Designing a nanobody against a cupredoxin family copper-binding protein

The target is a cupredoxin family copper-binding protein from Rhodobacterales: MTTRRAFLAQSALGAAALAGLPRAAFAAGHQVTIQDFAFSPADLTVAAGDTVTFTNNDGAPHTATADGGAFDSGRMTRGMMSAITFETPGTYPYHCDFHPNMTGTITVT

The starting nanobody, numbered sequentially along its chain: QVQLQESGGGLVQAGGSLRLSCAASGNILRTDIMGWYRQAPGKEREFVASILREGRAGYADSVKGRFTISRDNAKNTVYLQMNSLKPEDTAVYYCAVERPYVGPTRSSSDYWGQGTQVTVSS

In silico complex, binder last:
């Protein structure tokens, strides 16, 4: 079993999507695919309370590890997914610990 | 909290099939990932398959093409259809619910079942 789930967990918050005011809400889900040693999309903007799910489609192991330590997916082998909920607005550059030139950015608004 | 109950394990000859079920009860979040892991004697627990609420699934290389994960969101139940079973598939299979986390330090929020034995005879 990998240790990729060692970070403090918190429940996701719901969010509404239309008309600029929440009317019925749950947190939006976003997906980042890891393939060919790249995060796709590499630059992703989400709202506070949204969840990003990383999926590793490569045979090589990867992580999504924040440069400043705000999050770490842990090791993901082929087919593994890791979900991270972002509650605090900010810009979070990240990389793969195994392949530091694999980079991305999550912007939380 | 989340409680998980696996069923469907057993003894089967190589080439056979089994279908595992896992019923989850408690507070299941829409962003939770449901999945299956297995542990053979003397080995580390390994990933088998996982699935998102909307049906997107991922598989370990060793089972891709032979195993199919699915879920019934109304029943909070996840299934593993295991076809073309091999002796190396022999293991205790664990259902898991993986909760999204926030922040740099996390406690485990993963929930695990008790496991169900699958034995594939040659």
């Amino acid at each position: 079993m990998t240790t990729r789930r060692a970070f403090l967990a918190q429940s996701a918050l719901g969010a509404a999507a239309l008309a600029g005011l929440p009317r019925a809400a749950f947190a939006a889900g976003h997906q980042v695919t890891i393939q060919d040693f790249a995060f796709s999309p590499a630059d992703l903007t989400v709202a506070a309370g949204d969840t990003v799910t990383f999926t590793n489609n490569d045979g090589a192991p990867h992580t999504a590890t924040a440069d400043g330590g705000a999050f770490d997916s842990g090791r993901m082998t082929r087919g593994m997914m890791s979900a991270i909920t972002f509650e605090t607005p900010g810009t979070y550059p990240y990389h793969c610990d195994f392949h530091p030139n694999m980079t991305g950015t999550i912007t939380v608004t | 909290q989340v409680q998980l109950q696996e069923s469907g394990g057993g003894l089967v000859q190589a080439g056979g099939s089994l279908r595992l079920s896992c019923a989850a009860s408690g507070n299941i979040l829409r962003t939770d990932i449901m999945g299956w892991y297995r542990q053979a004697p003397g080995k580390e627990r390994e990933f088998v398959a996982s699935i998102l609420r909307e049906g997107r699934a991922g598989y370990a290389d060793s089972v891709k093409g032979r195993f199919t994960i699915s879920r019934d969101n109304a029943k909070n139940t996840v299934y593993l259809q295991m076809n073309s079973l091999k002796p190396e598939d022999t293991a205790v299979y664990y259902c898991a619910v993986e909760r999204p986390y926030v922040g740099p330090t996390r406690s485990s929020s993963d929930y695990w079942g008790q496991g169900t034995q699958v034995t594939v005879s040659s």

Every structure and outcome here comes from comparing computed models of the interface, and none is measured.

1. Problem: Binder S107, in CDR3, has no stable contact with the target. Judge the S107→R variant: does predicted binding drop? Solution: No, it holds steady. Arginine finds no lasting partner either, which probably explains the tie, although binder R56 loses its hydrogen bond to target T33. The starting design remains the parent sequence, on which the next step builds.

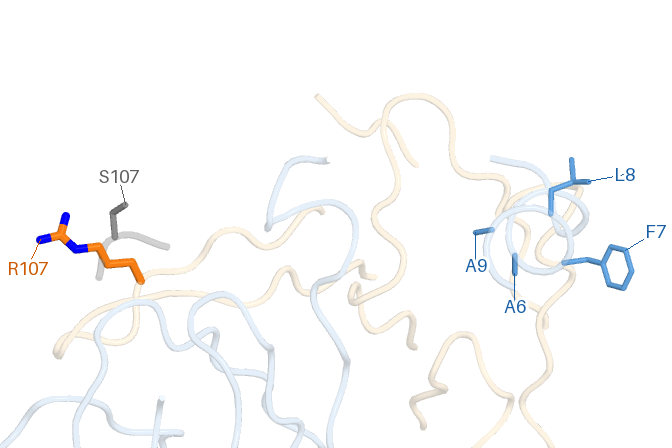
S107→R, with the old side chain in gray, the new one in orange and target A6, F7, L8 and A9 in blue. Here and below, any dashes link polar atoms that lie close in one sampled model; a bond that most other predictions lack is treated as absent in the text.

2. Problem: Binder R56, in CDR2, lies against target Q31 and hydrogen-bonds to Q31 and T33. After R56→Y, does predicted binding go down? Solution: No, it rises sharply. Tyrosine rests on target T55 and M81 and hydrogen-bonds to N57. Binder I33, S50 and Y101 also gain contacts with target A83, M81 and S82, respectively. An aromatic ring likely covers these strand residues better than a flexible, charged chain. The replacement enters the parent sequence.

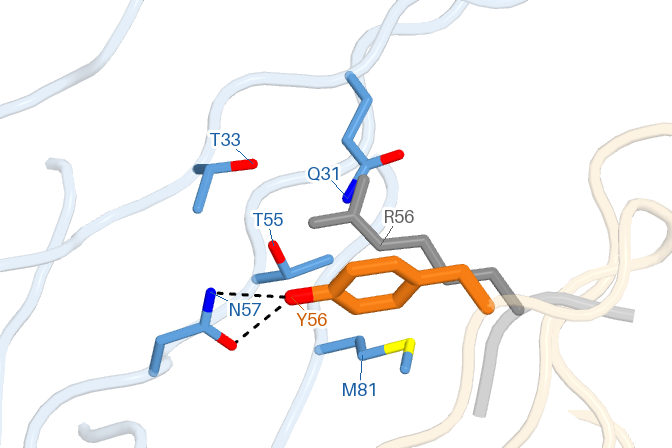
R56→Y with target Q31, T33, T55, N57 and M81.

3. Problem: In CDR2, binder I51 grazes target M81, while binder L52 sits against target T53 and M81. In what direction, if any, would I51→S/L52→P move predicted binding? Solution: Steeply downward. The variant cannot be placed reliably on the target. Lost hydrophobic bulk or a backbone distorted by proline could be responsible, but this step cannot separate the replacements.

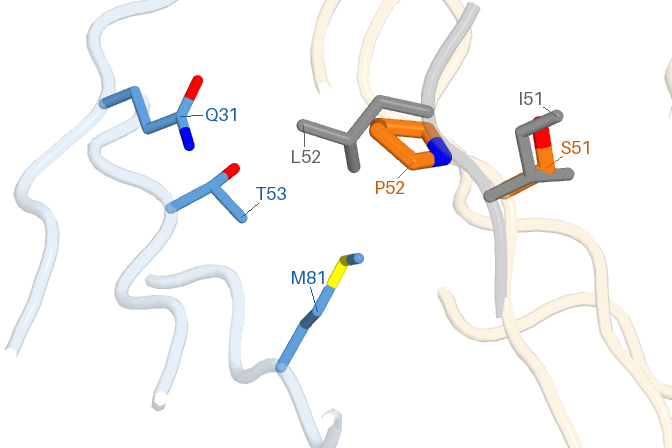
I51→S/L52→P laid onto the earlier pose, with target Q31, T53 and M81.

4. Problem: Binder Y56 contacts target T55, N57 and M81. Judge Y56→N: does modelled binding drop? Solution: Yes, by a large margin. Asparagine trades those contacts for a hydrogen bond to target Q31, and binder S50 leaves target M81. Arginine also bonds to Q31, so the ring's coverage appears more valuable than that bond.

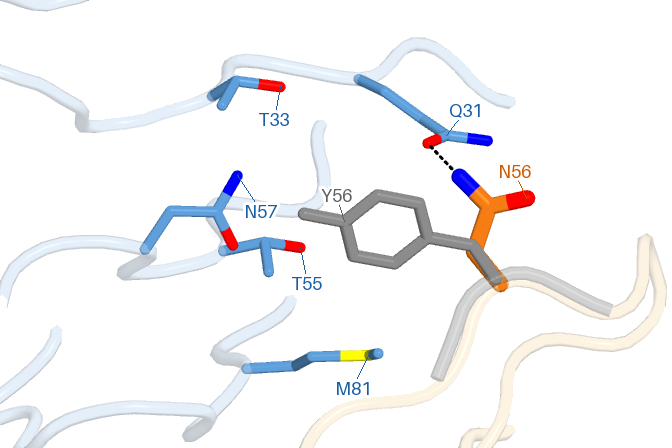
Y56→N with target Q31, T33, T55, N57 and M81.

5. Problem: Binder A57, in CDR2, only brushes target M81. After A57→D, is binding expected to fall? Solution: Yes, a long way. Aspartate makes the same faint contact, and binder L52 gains one with target Q31. The contacts do not explain the loss, though a charge beside the hydrophobic methionine may be costly.

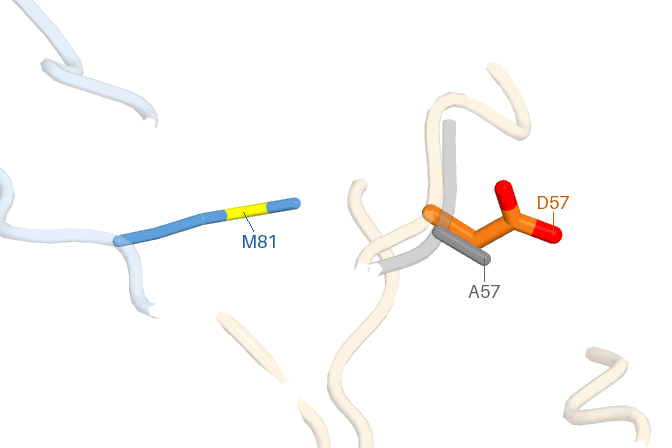
A57→D with target M81.

6. Problem: Binder Y101, in CDR3, pairs its backbone with target A83 and T85, leans on I84, and hydrogen-bonds to S82 and the D72 backbone. Which way, if any, would Y101→I move predicted binding? Solution: Upward. Isoleucine keeps the backbone pairing and the I84 contact but gives up the other hydrogen bonds, and binder S50 parts from target M81. A smaller aliphatic side chain may fit more easily beside this target strand. The variant becomes the parent sequence.

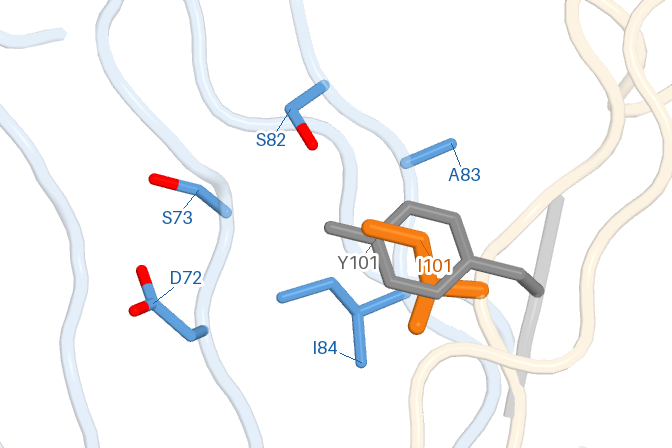
Y101→I with target D72, S73, S82, A83 and I84.

7. Problem: Binder I101 bonds to the backbone of target A83 and T85 and touches I84. Judge I101→L: does predicted binding drop? Solution: No, it holds steady. Leucine reproduces these contacts, suggesting that the branching point matters little. The parent sequence keeps isoleucine.

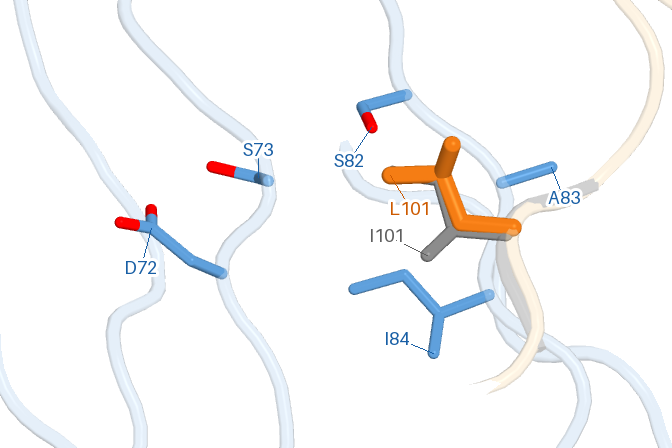
I101→L with target D72, S73, S82, A83 and I84.

8. Problem: Binder G58, in CDR2, lightly touches target G79 and M81. After G58→N, does computed binding go down? Solution: Yes, severely, and no dependable bound arrangement emerges. There may be no room for asparagine, or the backbone may need glycine's flexibility.

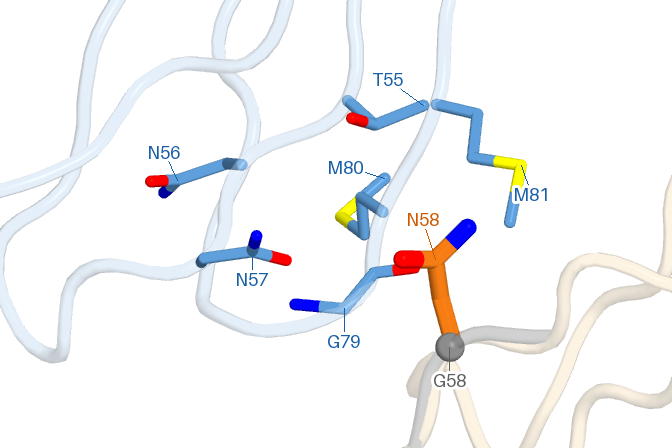
G58→N laid onto the earlier pose, with target T55 to N57 and G79 to M81.

9. Problem: Binder I101 still lies against target I84, its backbone paired with A83 and T85. In what direction, if any, would I101→M move predicted binding? Solution: It stays put. Methionine touches target S73 instead of I84 and preserves the pairing, which seems to matter more than the exact side-chain partner. Isoleucine stays.

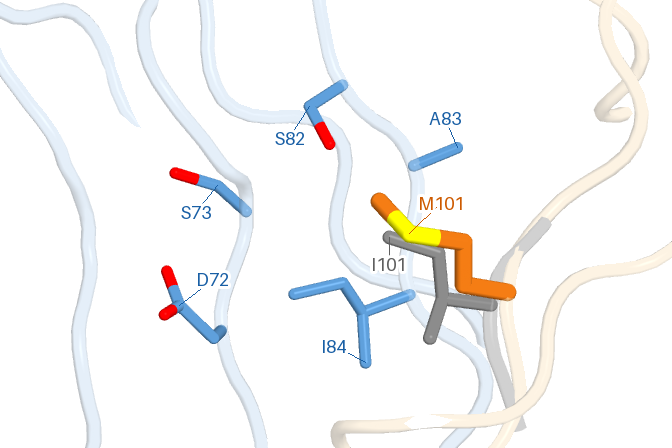
I101→M with target D72, S73, S82, A83 and I84.

10. Problem: Binder A57 has only marginal contact with target M81. Judge A57→T: does modelled binding drop? Solution: Yes, it drops. Threonine adds no contact, and neighboring binder Y56 loses its hold on target T55, N57 and M81. Since aspartate also fares poorly, this position may need a very small side chain.

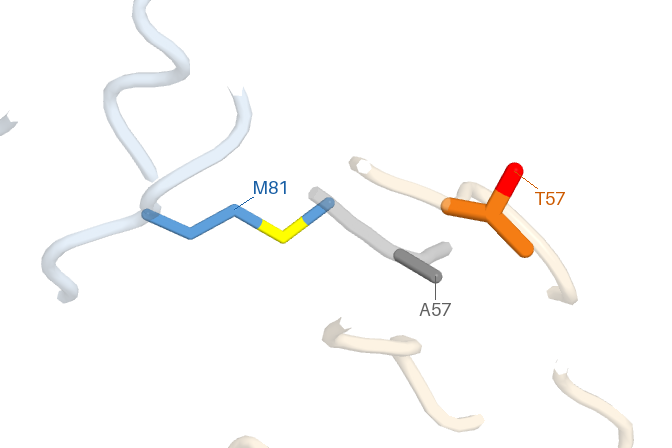
A57→T with target M81.

11. Problem: Binder R30, in CDR1, has no lasting target contact, while P100, in CDR3, rests on target T51 and A83. After R30→M/P100→L, is binding expected to fall? Solution: Yes, greatly, and the nanobody sits differently on the target. Binder M30 remains unengaged, while L100 meets target I84 and pairs its backbone with T85. Proline's rigidity may help set the original orientation, but neither replacement is tested alone.

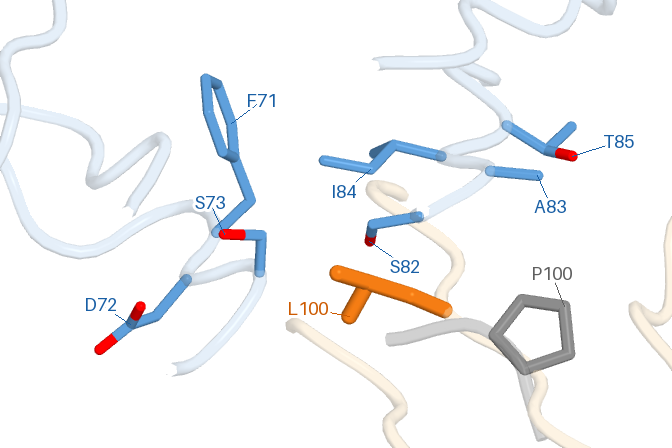
P100→L with target F71 to S73 and S82 to T85.

12. Problem: Binder Y59, in CDR2, skims target R78 and G79, and binder G103, in CDR3, skims target A70, F71 and T85. Which way, if any, would Y59→R/G103→A move predicted binding? Solution: Upward. R59 stays peripheral, while A103 nestles against target F71 and F86 and forms backbone hydrogen bonds with T85 and E87. Binder P100 and P104 reach target I84 and T88, respectively, and binder R106 bonds to the target G69 backbone. Binder S50 loses a hydrogen bond to target G79, and binder K64 no longer sits near the like-charged target R78. Longer strand pairing plausibly helps, although neither replacement can take sole credit. Both enter the parent sequence.

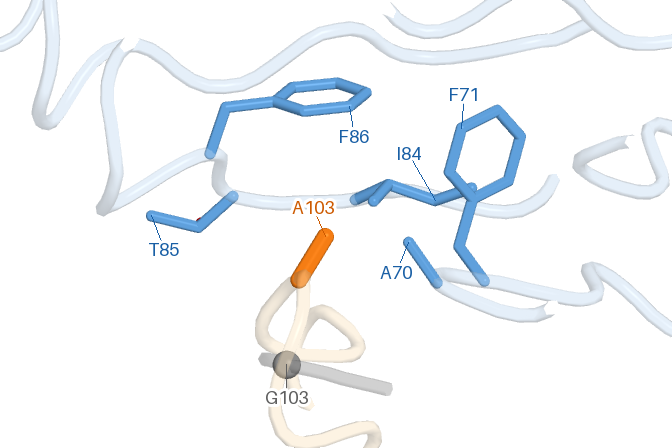
G103→A with target A70, F71, I84, T85 and F86.

13. Problem: Binder T31, in CDR1, lies against target T51. Judge T31→K: does predicted binding drop? Solution: No, it holds steady. Lysine keeps that contact, perhaps through its hydrocarbon stem, while binder P100 loses touch with target I84. The parent sequence retains threonine.

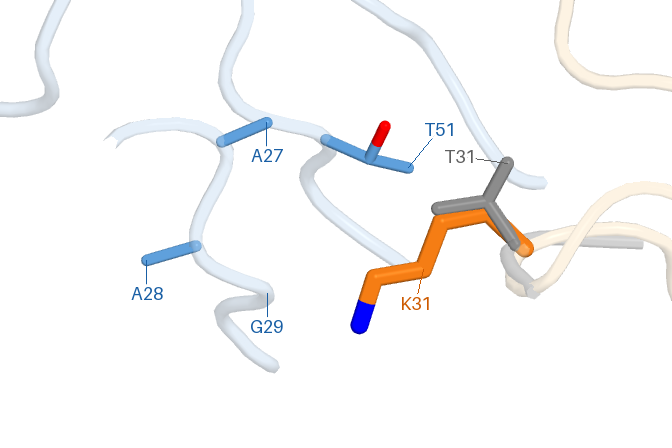
T31→K with target A27, A28, G29 and T51.

14. Problem: Binder I101 now holds the target through backbone bonds to A83 and T85. After I101→Y, does computed binding go down? Solution: Yes, it does. Tyrosine keeps the pairing and touches target F71 and I84, but binder R106 loses target A70 and binder K64 again approaches target R78. As in step 6, the ring seems harder to accommodate than an aliphatic chain, despite its extra contacts.

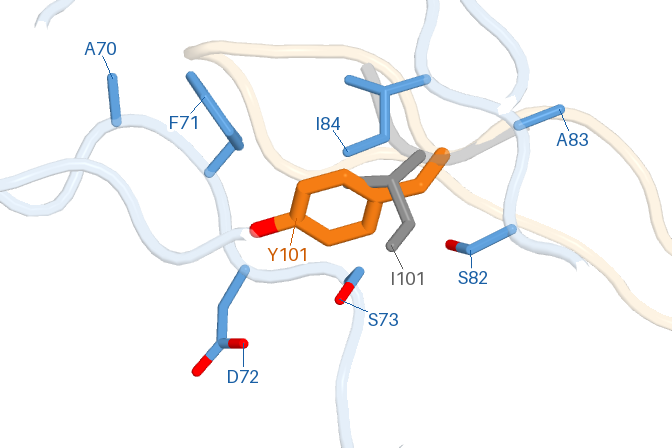
I101→Y with target A70 to S73 and S82 to I84.

15. Problem: Binder R59 scarcely reaches target R78 and G79. In what direction, if any, would R59→Q move predicted binding? Solution: Neither way. Glutamine is equally peripheral, so the gain in step 12 probably does not depend on arginine's charge. Arginine stays.

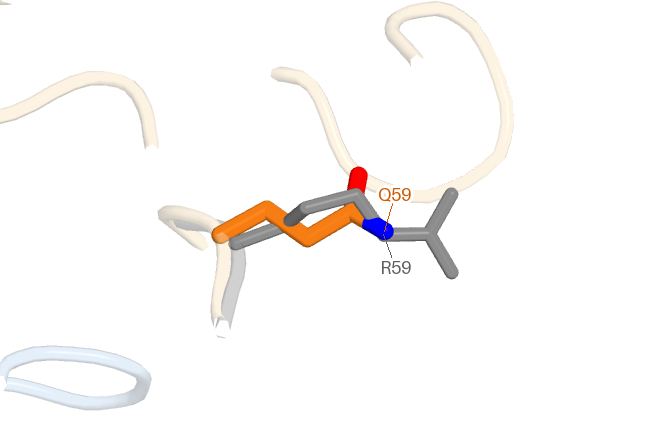
R59→Q, with no target residue close enough to be drawn.

16. Problem: Binder A103 touches target F71 and F86 and pairs with the backbone of T85 and E87. Judge A103→L: does predicted binding drop? Solution: No, it stays level. Leucine keeps those contacts and adds target I84. Binder S50 and Y56 gain contacts while I33 and P104 lose some, so the changes may cancel. Alanine stays.

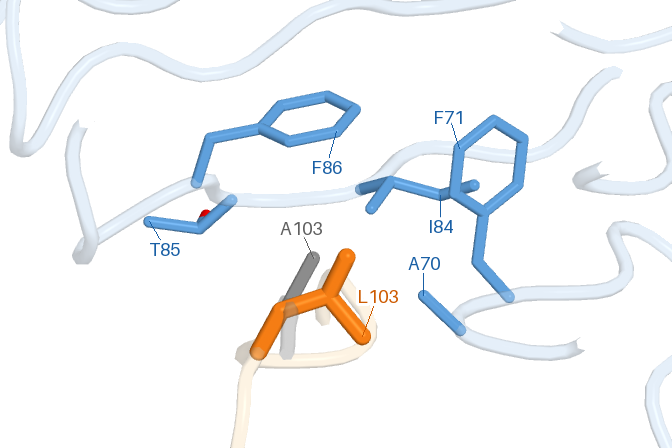
A103→L, with the old binder laid onto the new pose, beside target A70, F71, I84, T85 and F86.

The best design comes from step 12, carries R56→Y/Y59→R/Y101→I/G103→A, and has a confidently modelled interface with far better predicted binding than the start: QVQLQESGGGLVQAGGSLRLSCAASGNILRTDIMGWYRQAPGKEREFVASILREGYAGRADSVKGRFTISRDNAKNTVYLQMNSLKPEDTAVYYCAVERPIVAPTRSSSDYWGQGTQVTVSS

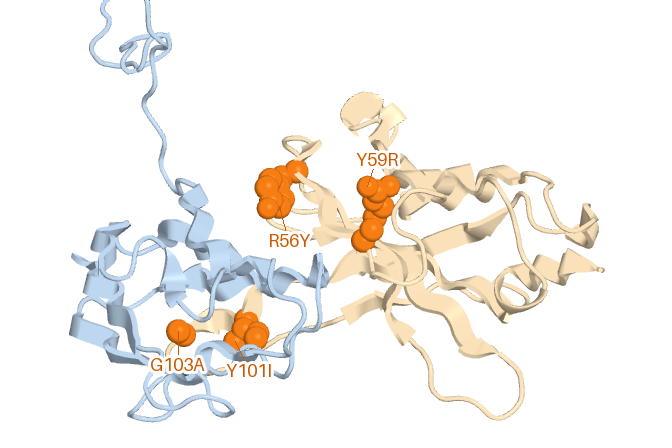
The final complex, with the target in pale blue, the binder in pale orange and side chains that differ from the start as orange spheres.

Against this target, the predictions favor a CDR3 whose backbone pairs with target A83, T85 and E87. Binder position 101 does best with isoleucine, leucine or methionine, and position 103 accepts alanine or leucine against target F71 and F86. They also favor hydrophobic cover around target M81, supplied by binder I33, L52 and a tyrosine at 56. Binder F47 against target G79 and M80, and the salt bridge from binder D61 to target R78, appear in both the first and final designs but are untested.

The predictions tolerate the single replacements tried at binder positions 31, 59 and 107. They disfavor arginine or asparagine at 56, tyrosine at 101, and the larger side chains tried at A57 and G58. Keeping binder I51, L52 and P100 also looks prudent, though that evidence comes only from paired replacements.